Client: The target is a BspA family leucine-rich repeat surface protein from Spiroplasma.

Target sequence: MPKTIKEVPDKLPSEITSLNFMFLGASQFNQDLSTWDVSRVEDMVGTFANTLAFNQDISKWDSSKVVDMGYMFYKASLFNKDLSKWNVNEVLWHGWFAKNSEFENDPNKWPKFKN

Starting minibinder: MKKKEMLERLEKIKEDLIEGQELVDEDSPFYELYEAMIEDADYVKEIIDSDEDDEHKQRLFDAFSKHFEKLRKAVEEELAQ

Modelled complex:
């Protein structure tokens, strides 16, 4: 799990409800994830933390069941896609969402967290 | 939760983070995240000690504690294999 993932399948298995730490520290990963169905995912803690190359458009992900996005882009060097249309109505925790990342500089592109 | 209890639990979390970091290799992606959370424990303490309202302090502490528990579980699973 803590290994630096370089490739993933085009389809996310439907039984997966957590993406916690999936790409943590994945310095070379930049595969298109737009075809992943994340509609059953409930947790995205640290999913892209410390990524150096990831900058694929995931704006079409269905985030409506996600409750936790803490550290999701912590220290993410390149990510800058517009996530402002994500449904984050169920998100309860989003601490350190983009701290120390390039994305921290573009708050207009962040999901519109209720807090 | 009272300020004193939050500070005691936060100190325990920080101790657990330091111990957990010693269990992972320095080249593990978890190592750097541990380092970040150890630093963030100091930030959370600073807020708890400040004049912020109690609801804000509680929300920040709860978020930090929740993230710590998720990190701890992920590392325990890695080490158990």
């Amino acid at each position: 799990m803590p290994k630096t993932i370089k490739e993933v399948p085009d389809k996310l298995p439907s039984e997966i409800t957590s993406l916690n730490f999936m790409f943590l520290g994945a310095s070379q990963f930049n595969q298109d994830l737009s075809t992943w169905d994340v509609s059953r995912v409930e947790d995205m803690v640290g999913t892209f933390a410390n990524t150096l190359a990831f900058n694929q458009d995931i704006s079409k992900w269905d985030s409506s069941k996600v409750v936790d996005m803490g550290y999701m882009f912590y220290k993410a060097s390149l990510f800058n896609k517009d996530l402002s249309k994500w449904n984050v109505n169920e998100v309860l925790w989003h601490g350190w969402f983009a701290k120390n990342s390039e994305f921290e500089n573009d708050p207009n592109k962040w999901p519109k967290f209720k807090n | 939760m009272k300020k004193k209890e939050m500070l005691e639990r936060l100190e325990k979390i920080k101790e657990d983070l330091i111990e957990g970091q010693e269990l992972v290799d320095e080249d593990s992606p978890f190592y750097e995240l541990y380092e970040a959370m150890i630093e963030d424990a100091d930030y959370v303490k600073e807020i708890i000690d400040s004049d912020e309202d109690d609801e804000h302090k509680q929300r920040l502490f709860d978020a930090f504690s929740k993230h710590f528990e998720k990190l701890r579980k992920a590392v325990e699973e890695e080490l158990a294999q």

Consultant: The structures and binding changes discussed here are all computed predictions, with nothing measured in the lab.

Client: What does L33R do to the binder?

Consultant: L33, on helix 2, rests against the target's F21, L24 and Y71. Predicted binding is sharply reduced, and the mutant cannot be placed reliably on the target. A charged side chain probably suits this hydrophobic patch poorly. The starting design remains the template, the best design so far, on which each mutant is built.

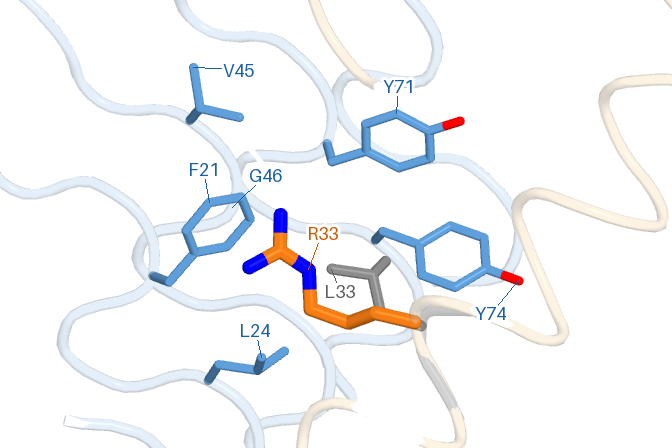
L33R overlaid on the template's pose near target F21, L24 and Y71, with the old side chain gray, the new one orange and target residues blue. These views use one predicted model apiece and draw its polar contacts as dashes; the description keeps to bonds found in a majority of the models.

Client: What about E32L, D40W and H67S together?

Consultant: On helix 2, E32 hydrogen-bonds to target N50, while D40 hydrogen-bonds to target Y71, touches W96 and pairs with K99. H67, on helix 3, lies against target V45, G70, Y71 and G95 and hydrogen-bonds to D68. The mutant comes out behind in the prediction, with no dependable binding mode. Lost polar interactions may be responsible, but no single mutation can be blamed.

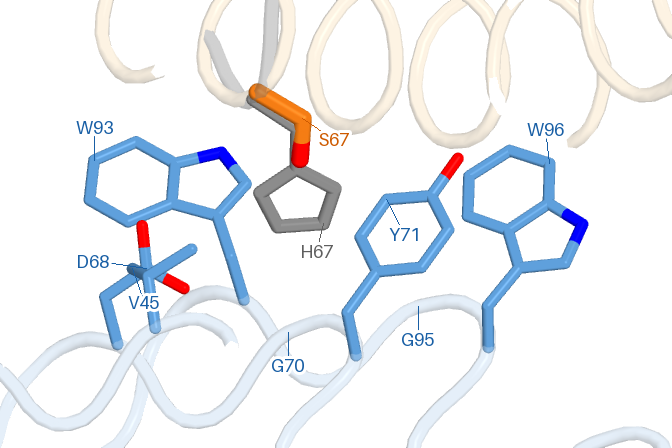
H67S overlaid on the template's pose near target V45, D68 and Y71.

Client: And S28V, L33Y and M37F?

Consultant: S28 is a loop residue without steady target contact. L33 covers the hydrophobic patch, and M37, a turn further along, touches target Y71. The predicted effect is strongly negative, leaving the binder's position uncertain. The aromatic rings may be too bulky for the space around target Y71.

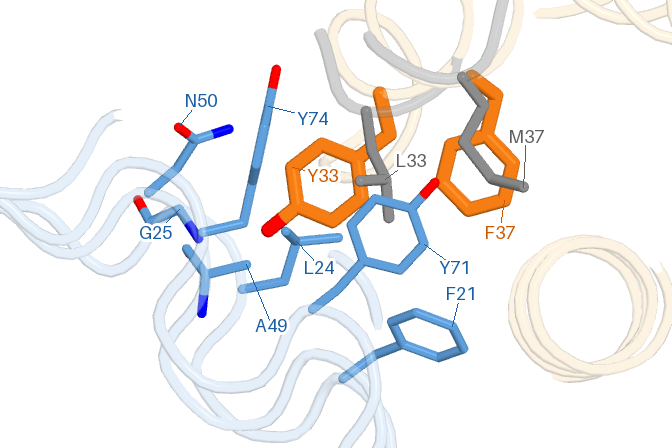
L33Y and M37F overlaid on the template's pose near target F21, L24 and Y71.

Client: How do M37I, A74R and E78N fare?

Consultant: M37 touches target Y71. On helix 3, A74 sits against target F21, and E78 grazes target M1 and K3. The modelled interface deteriorates. I37 keeps its contact, and R74 and N78 hydrogen-bond to the target backbone at F21 and K3, respectively. However, binder F30 loses target F21, and binder V44 and L60 lose target W96, which may outweigh the new bonds.

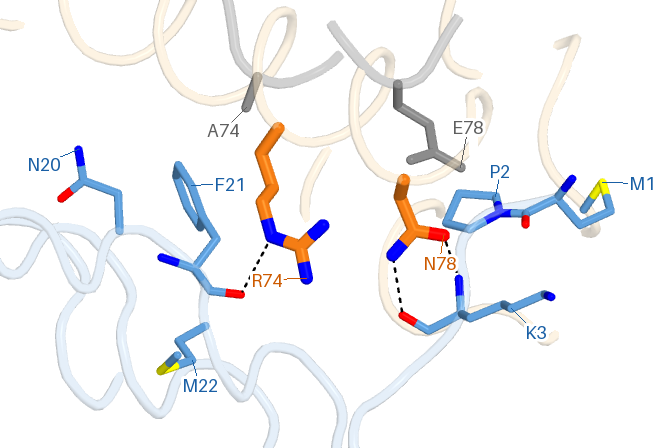
A74R and E78N beside target P2, K3 and F21.

Client: What happens with L60W alone?

Consultant: L60, on helix 3, contacts target W96. Predicted binding is reduced. The tryptophan lies against target W93 instead, while binder F30 and H67 lose target F21 and G95, respectively. The larger ring seems to disturb the fit elsewhere.

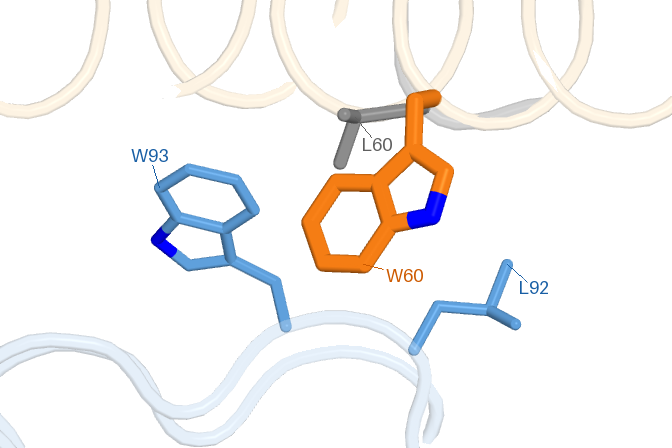
L60W near target L92 and W93, with the template overlaid on the mutant's pose.

Client: What about D40N, A63R and E77A?

Consultant: D40 engages target Y71, W96 and K99. On helix 3, A63 touches target W93, and E77 has no regular partner. The predicted effect is negative, and no trustworthy pose emerges. Removing the charge at binder position 40 or crowding target W93 with arginine could each contribute.

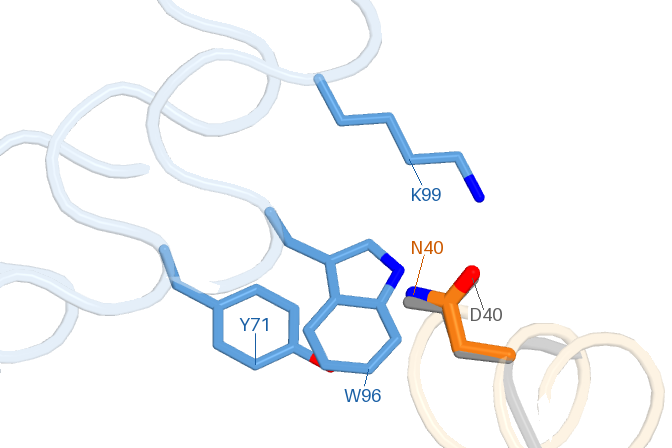
D40N overlaid on the template's pose near target Y71, W96 and K99.

Client: And P29M?

Consultant: P29, at the start of helix 2, leans on target L24. This mutant comes out behind in the prediction. Methionine keeps that contact, but the binder shifts, and its E32 loses the hydrogen bond to target N50. Proline's rigidity may help position the helix.

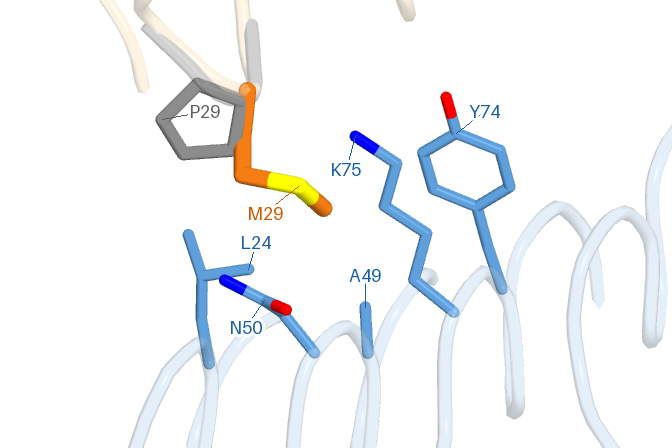
P29M near target L24, N50 and Y74, with the template overlaid on the mutant's pose.

Client: What does L33S do?

Consultant: It replaces the leucine lying across target F21, L24 and Y71. The modelled interface deteriorates severely, and no reliable placement remains. Since small serine and long arginine both fare badly, the likely common cause is loss of leucine's hydrophobic packing.

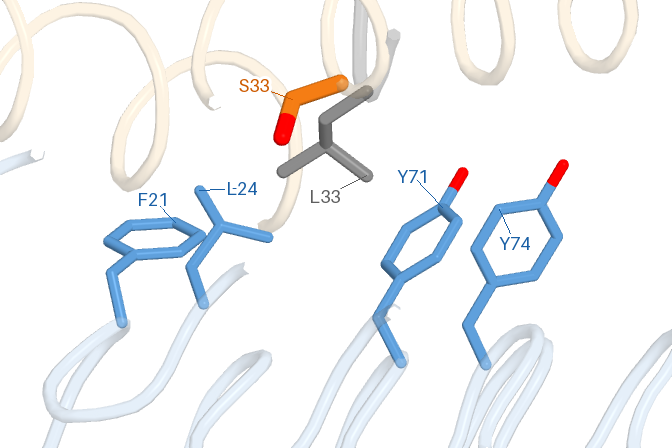
L33S overlaid on the template's pose near target F21, L24 and Y71.

Client: How about V44I, E77D and E78D?

Consultant: V44, on helix 2, touches target W96; E77 has no steady contact, and E78 only brushes the target's N-terminus. Predicted binding is reduced. The pose shifts, I44 meets target W93, and neither aspartate finds a lasting partner. Binder L60 and F64 also leave target W96, so altered packing there may be the cost.

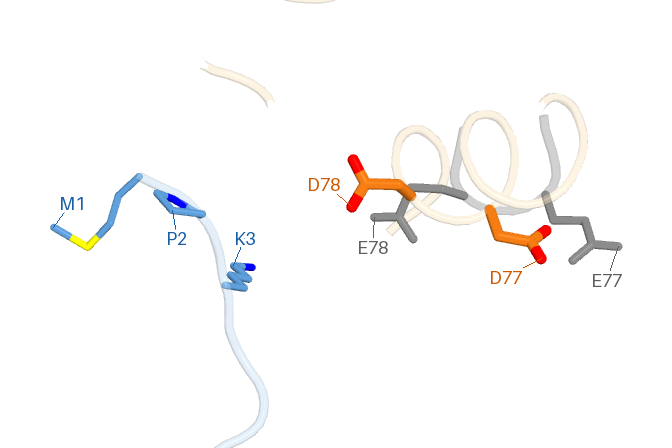
E77D and E78D with target M1, P2 and K3.

Client: What about D25S, A63G and K66R?

Consultant: D25 sits in a loop without steady target contact, while A63 and K66, on helix 3, both touch target W93. The mutant comes out far ahead in the prediction and becomes the template. R66 keeps the contact with target W93 and forms salt bridges with target D43 and D68, as binder K70 gives up its bridge to the latter. G63 only skims the tryptophan, and S25 has no steady partner. Arginine's flat, charged tip plausibly suits acids beside an aromatic ring, and glycine may make room, though their contributions are not separated.

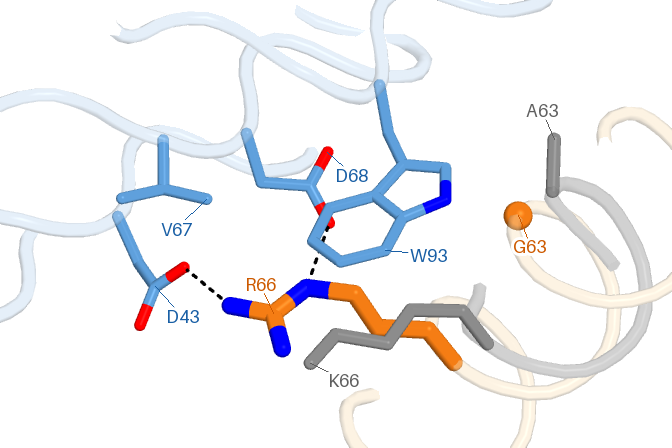
K66R and A63G beside target D43, D68 and W93.

Client: On that template, what do R59A, R66H and H67W do?

Consultant: R59, on helix 3, hydrogen-bonds to the backbone of target L92 and touches N115. R66 bridges target D43 and D68, and H67 contacts target V45, D68, G70 and Y71. The predicted effect is strongly negative. A59 loses contact, and H66 hydrogen-bonds to target D68 but makes no salt bridges. W67 reaches further, onto target W93, G95 and W96, yet this extra packing apparently cannot make up for the arginines.

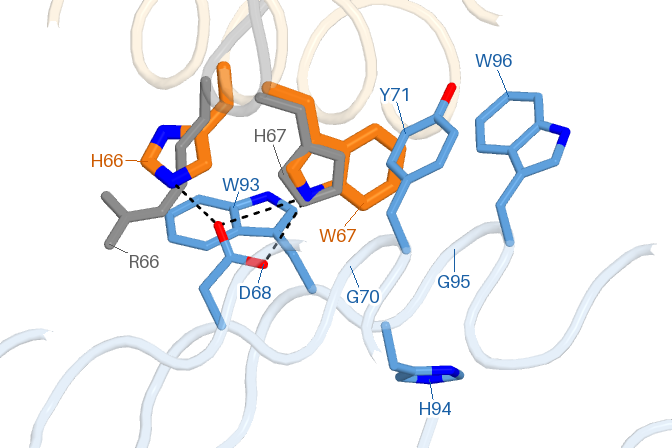
H67W and R66H among target D68, Y71, W93 and W96.

Client: And D27Y, A36W and A74L?

Consultant: Loop residue D27 grazes target K3, A36 on helix 2 touches target Y74, and A74 touches target F21. Predicted binding is greatly reduced. Y27 finds no steady partner, L74 stays on target F21, and W36 spreads over target N50, Y74 and K75. Binder E32 loses a salt bridge to target K75, and binder L33 loses target Y71, suggesting that the added bulk disrupts helix 2's fit.

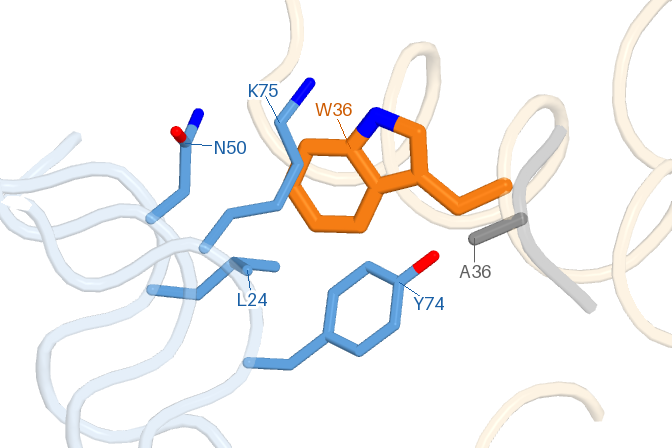
A36W beside target N50, Y74 and K75.

Client: How do R59D, H67D and E78A fare?

Consultant: R59 contacts target L92 and N115, H67 hydrogen-bonds to target D68, and E78 now bonds to the backbone of target M1. Predicted binding is essentially unchanged, so the template stays. D59 brushes target W93, and A78 touches target P2. D67 lies near the like-charged target D68, but still meets target V45 and Y71 and hydrogen-bonds to W93. That bond, and new packing of binder A36 and E39 on target W96, may offset the repulsion.

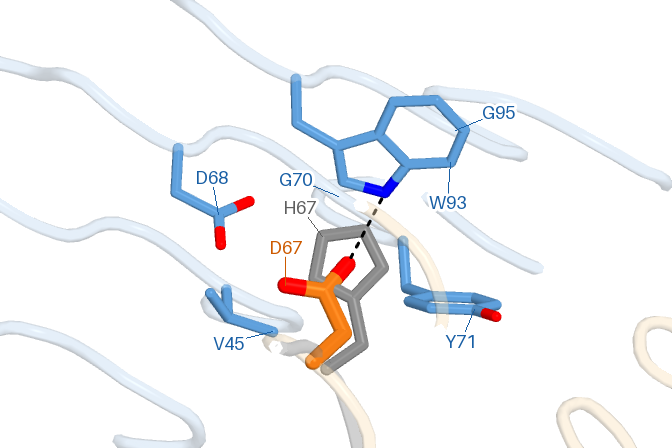
H67D among target V45, D68, Y71 and W93.

Client: What about P29R, L33H and R66K?

Consultant: P29 touches target K3 and L24, L33 covers the hydrophobic patch, and R66 pairs with target D43 and D68. The modelled interface deteriorates. R29 hydrogen-bonds to the target backbone at M1 and F21, and H33 keeps leucine's partners, but K66 retains only target W93. Binder E32 also loses its bonds to target N50 and K75. Lost salt bridges and a more polar residue 33 are plausible causes.

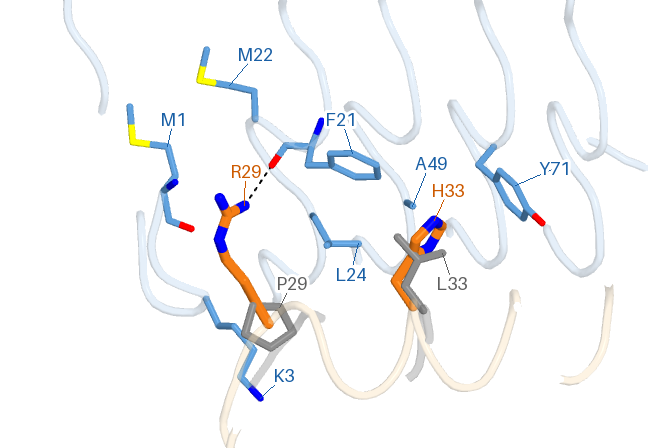
P29R and L33H near target M1, F21, L24 and Y71.

Client: What happens with F64V alone?

Consultant: F64, on helix 3, rests against target W96. Predicted binding is improved, and this mutant becomes the template. V64 has no steady target contact, but binder A36 now reaches target Y71 and W96, while binder V44 leaves the latter. Removing the bulky ring may let helix 2 settle more favorably.

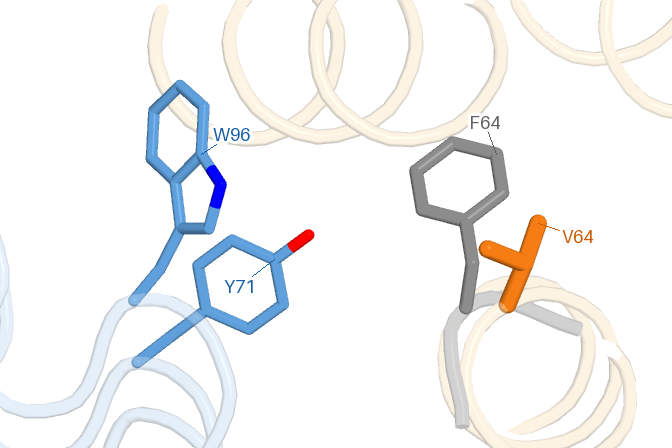
F64V with target Y71 and W96.

Client: And E78D?

Consultant: In this template, E78 touches target P2 and hydrogen-bonds to the backbone of target K3. The predicted effect is about neutral, and the template stays. The shorter aspartate hardly reaches target K3, but binder Q81 gains a hydrogen bond to it, perhaps compensating.

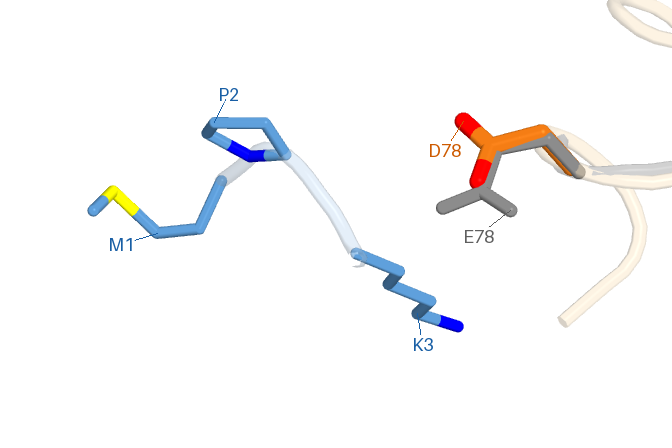
E78D beside target M1, P2 and K3.

Client: Which design is best overall?

Consultant: The one carrying D25S, A63G, F64V and K66R, which comes out far ahead of the start in the prediction and has a confidently modelled interface.

Its sequence: MKKKEMLERLEKIKEDLIEGQELVSEDSPFYELYEAMIEDADYVKEIIDSDEDDEHKQRLFDGVSRHFEKLRKAVEEELAQ

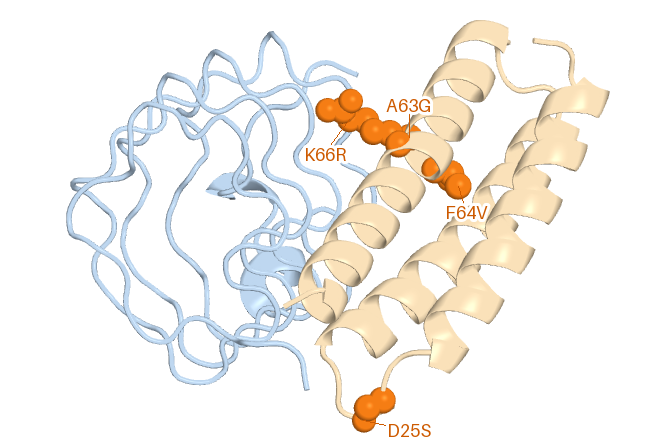
The final complex, with the target pale blue, the binder pale orange and side chains that differ from the start as orange spheres.

Client: So what does this target want from a binder?

Consultant: On helix 2, the predictions favor leucine at 33 against target F21, L24 and Y71, and proline at 29. Evidence from combined mutations also supports a small residue at 36, glutamate at 32 for target N50 and K75, and aspartate at 40 for target Y71 and W96.

On helix 3, they favor arginine at 66 facing target D43, D68 and W93, in combination with glycine at 63, and valine over phenylalanine at 64. Histidine at 67 fits against target V45, D68 and Y71, though aspartate is tolerated in one combination, and position 78 allows some variation.

They argue against polar or charged residues at 33, tryptophan at 60, and probably large aromatics at 36 or 67. Extra contacts from a bigger side chain need not improve predicted binding, especially when its neighbors lose theirs.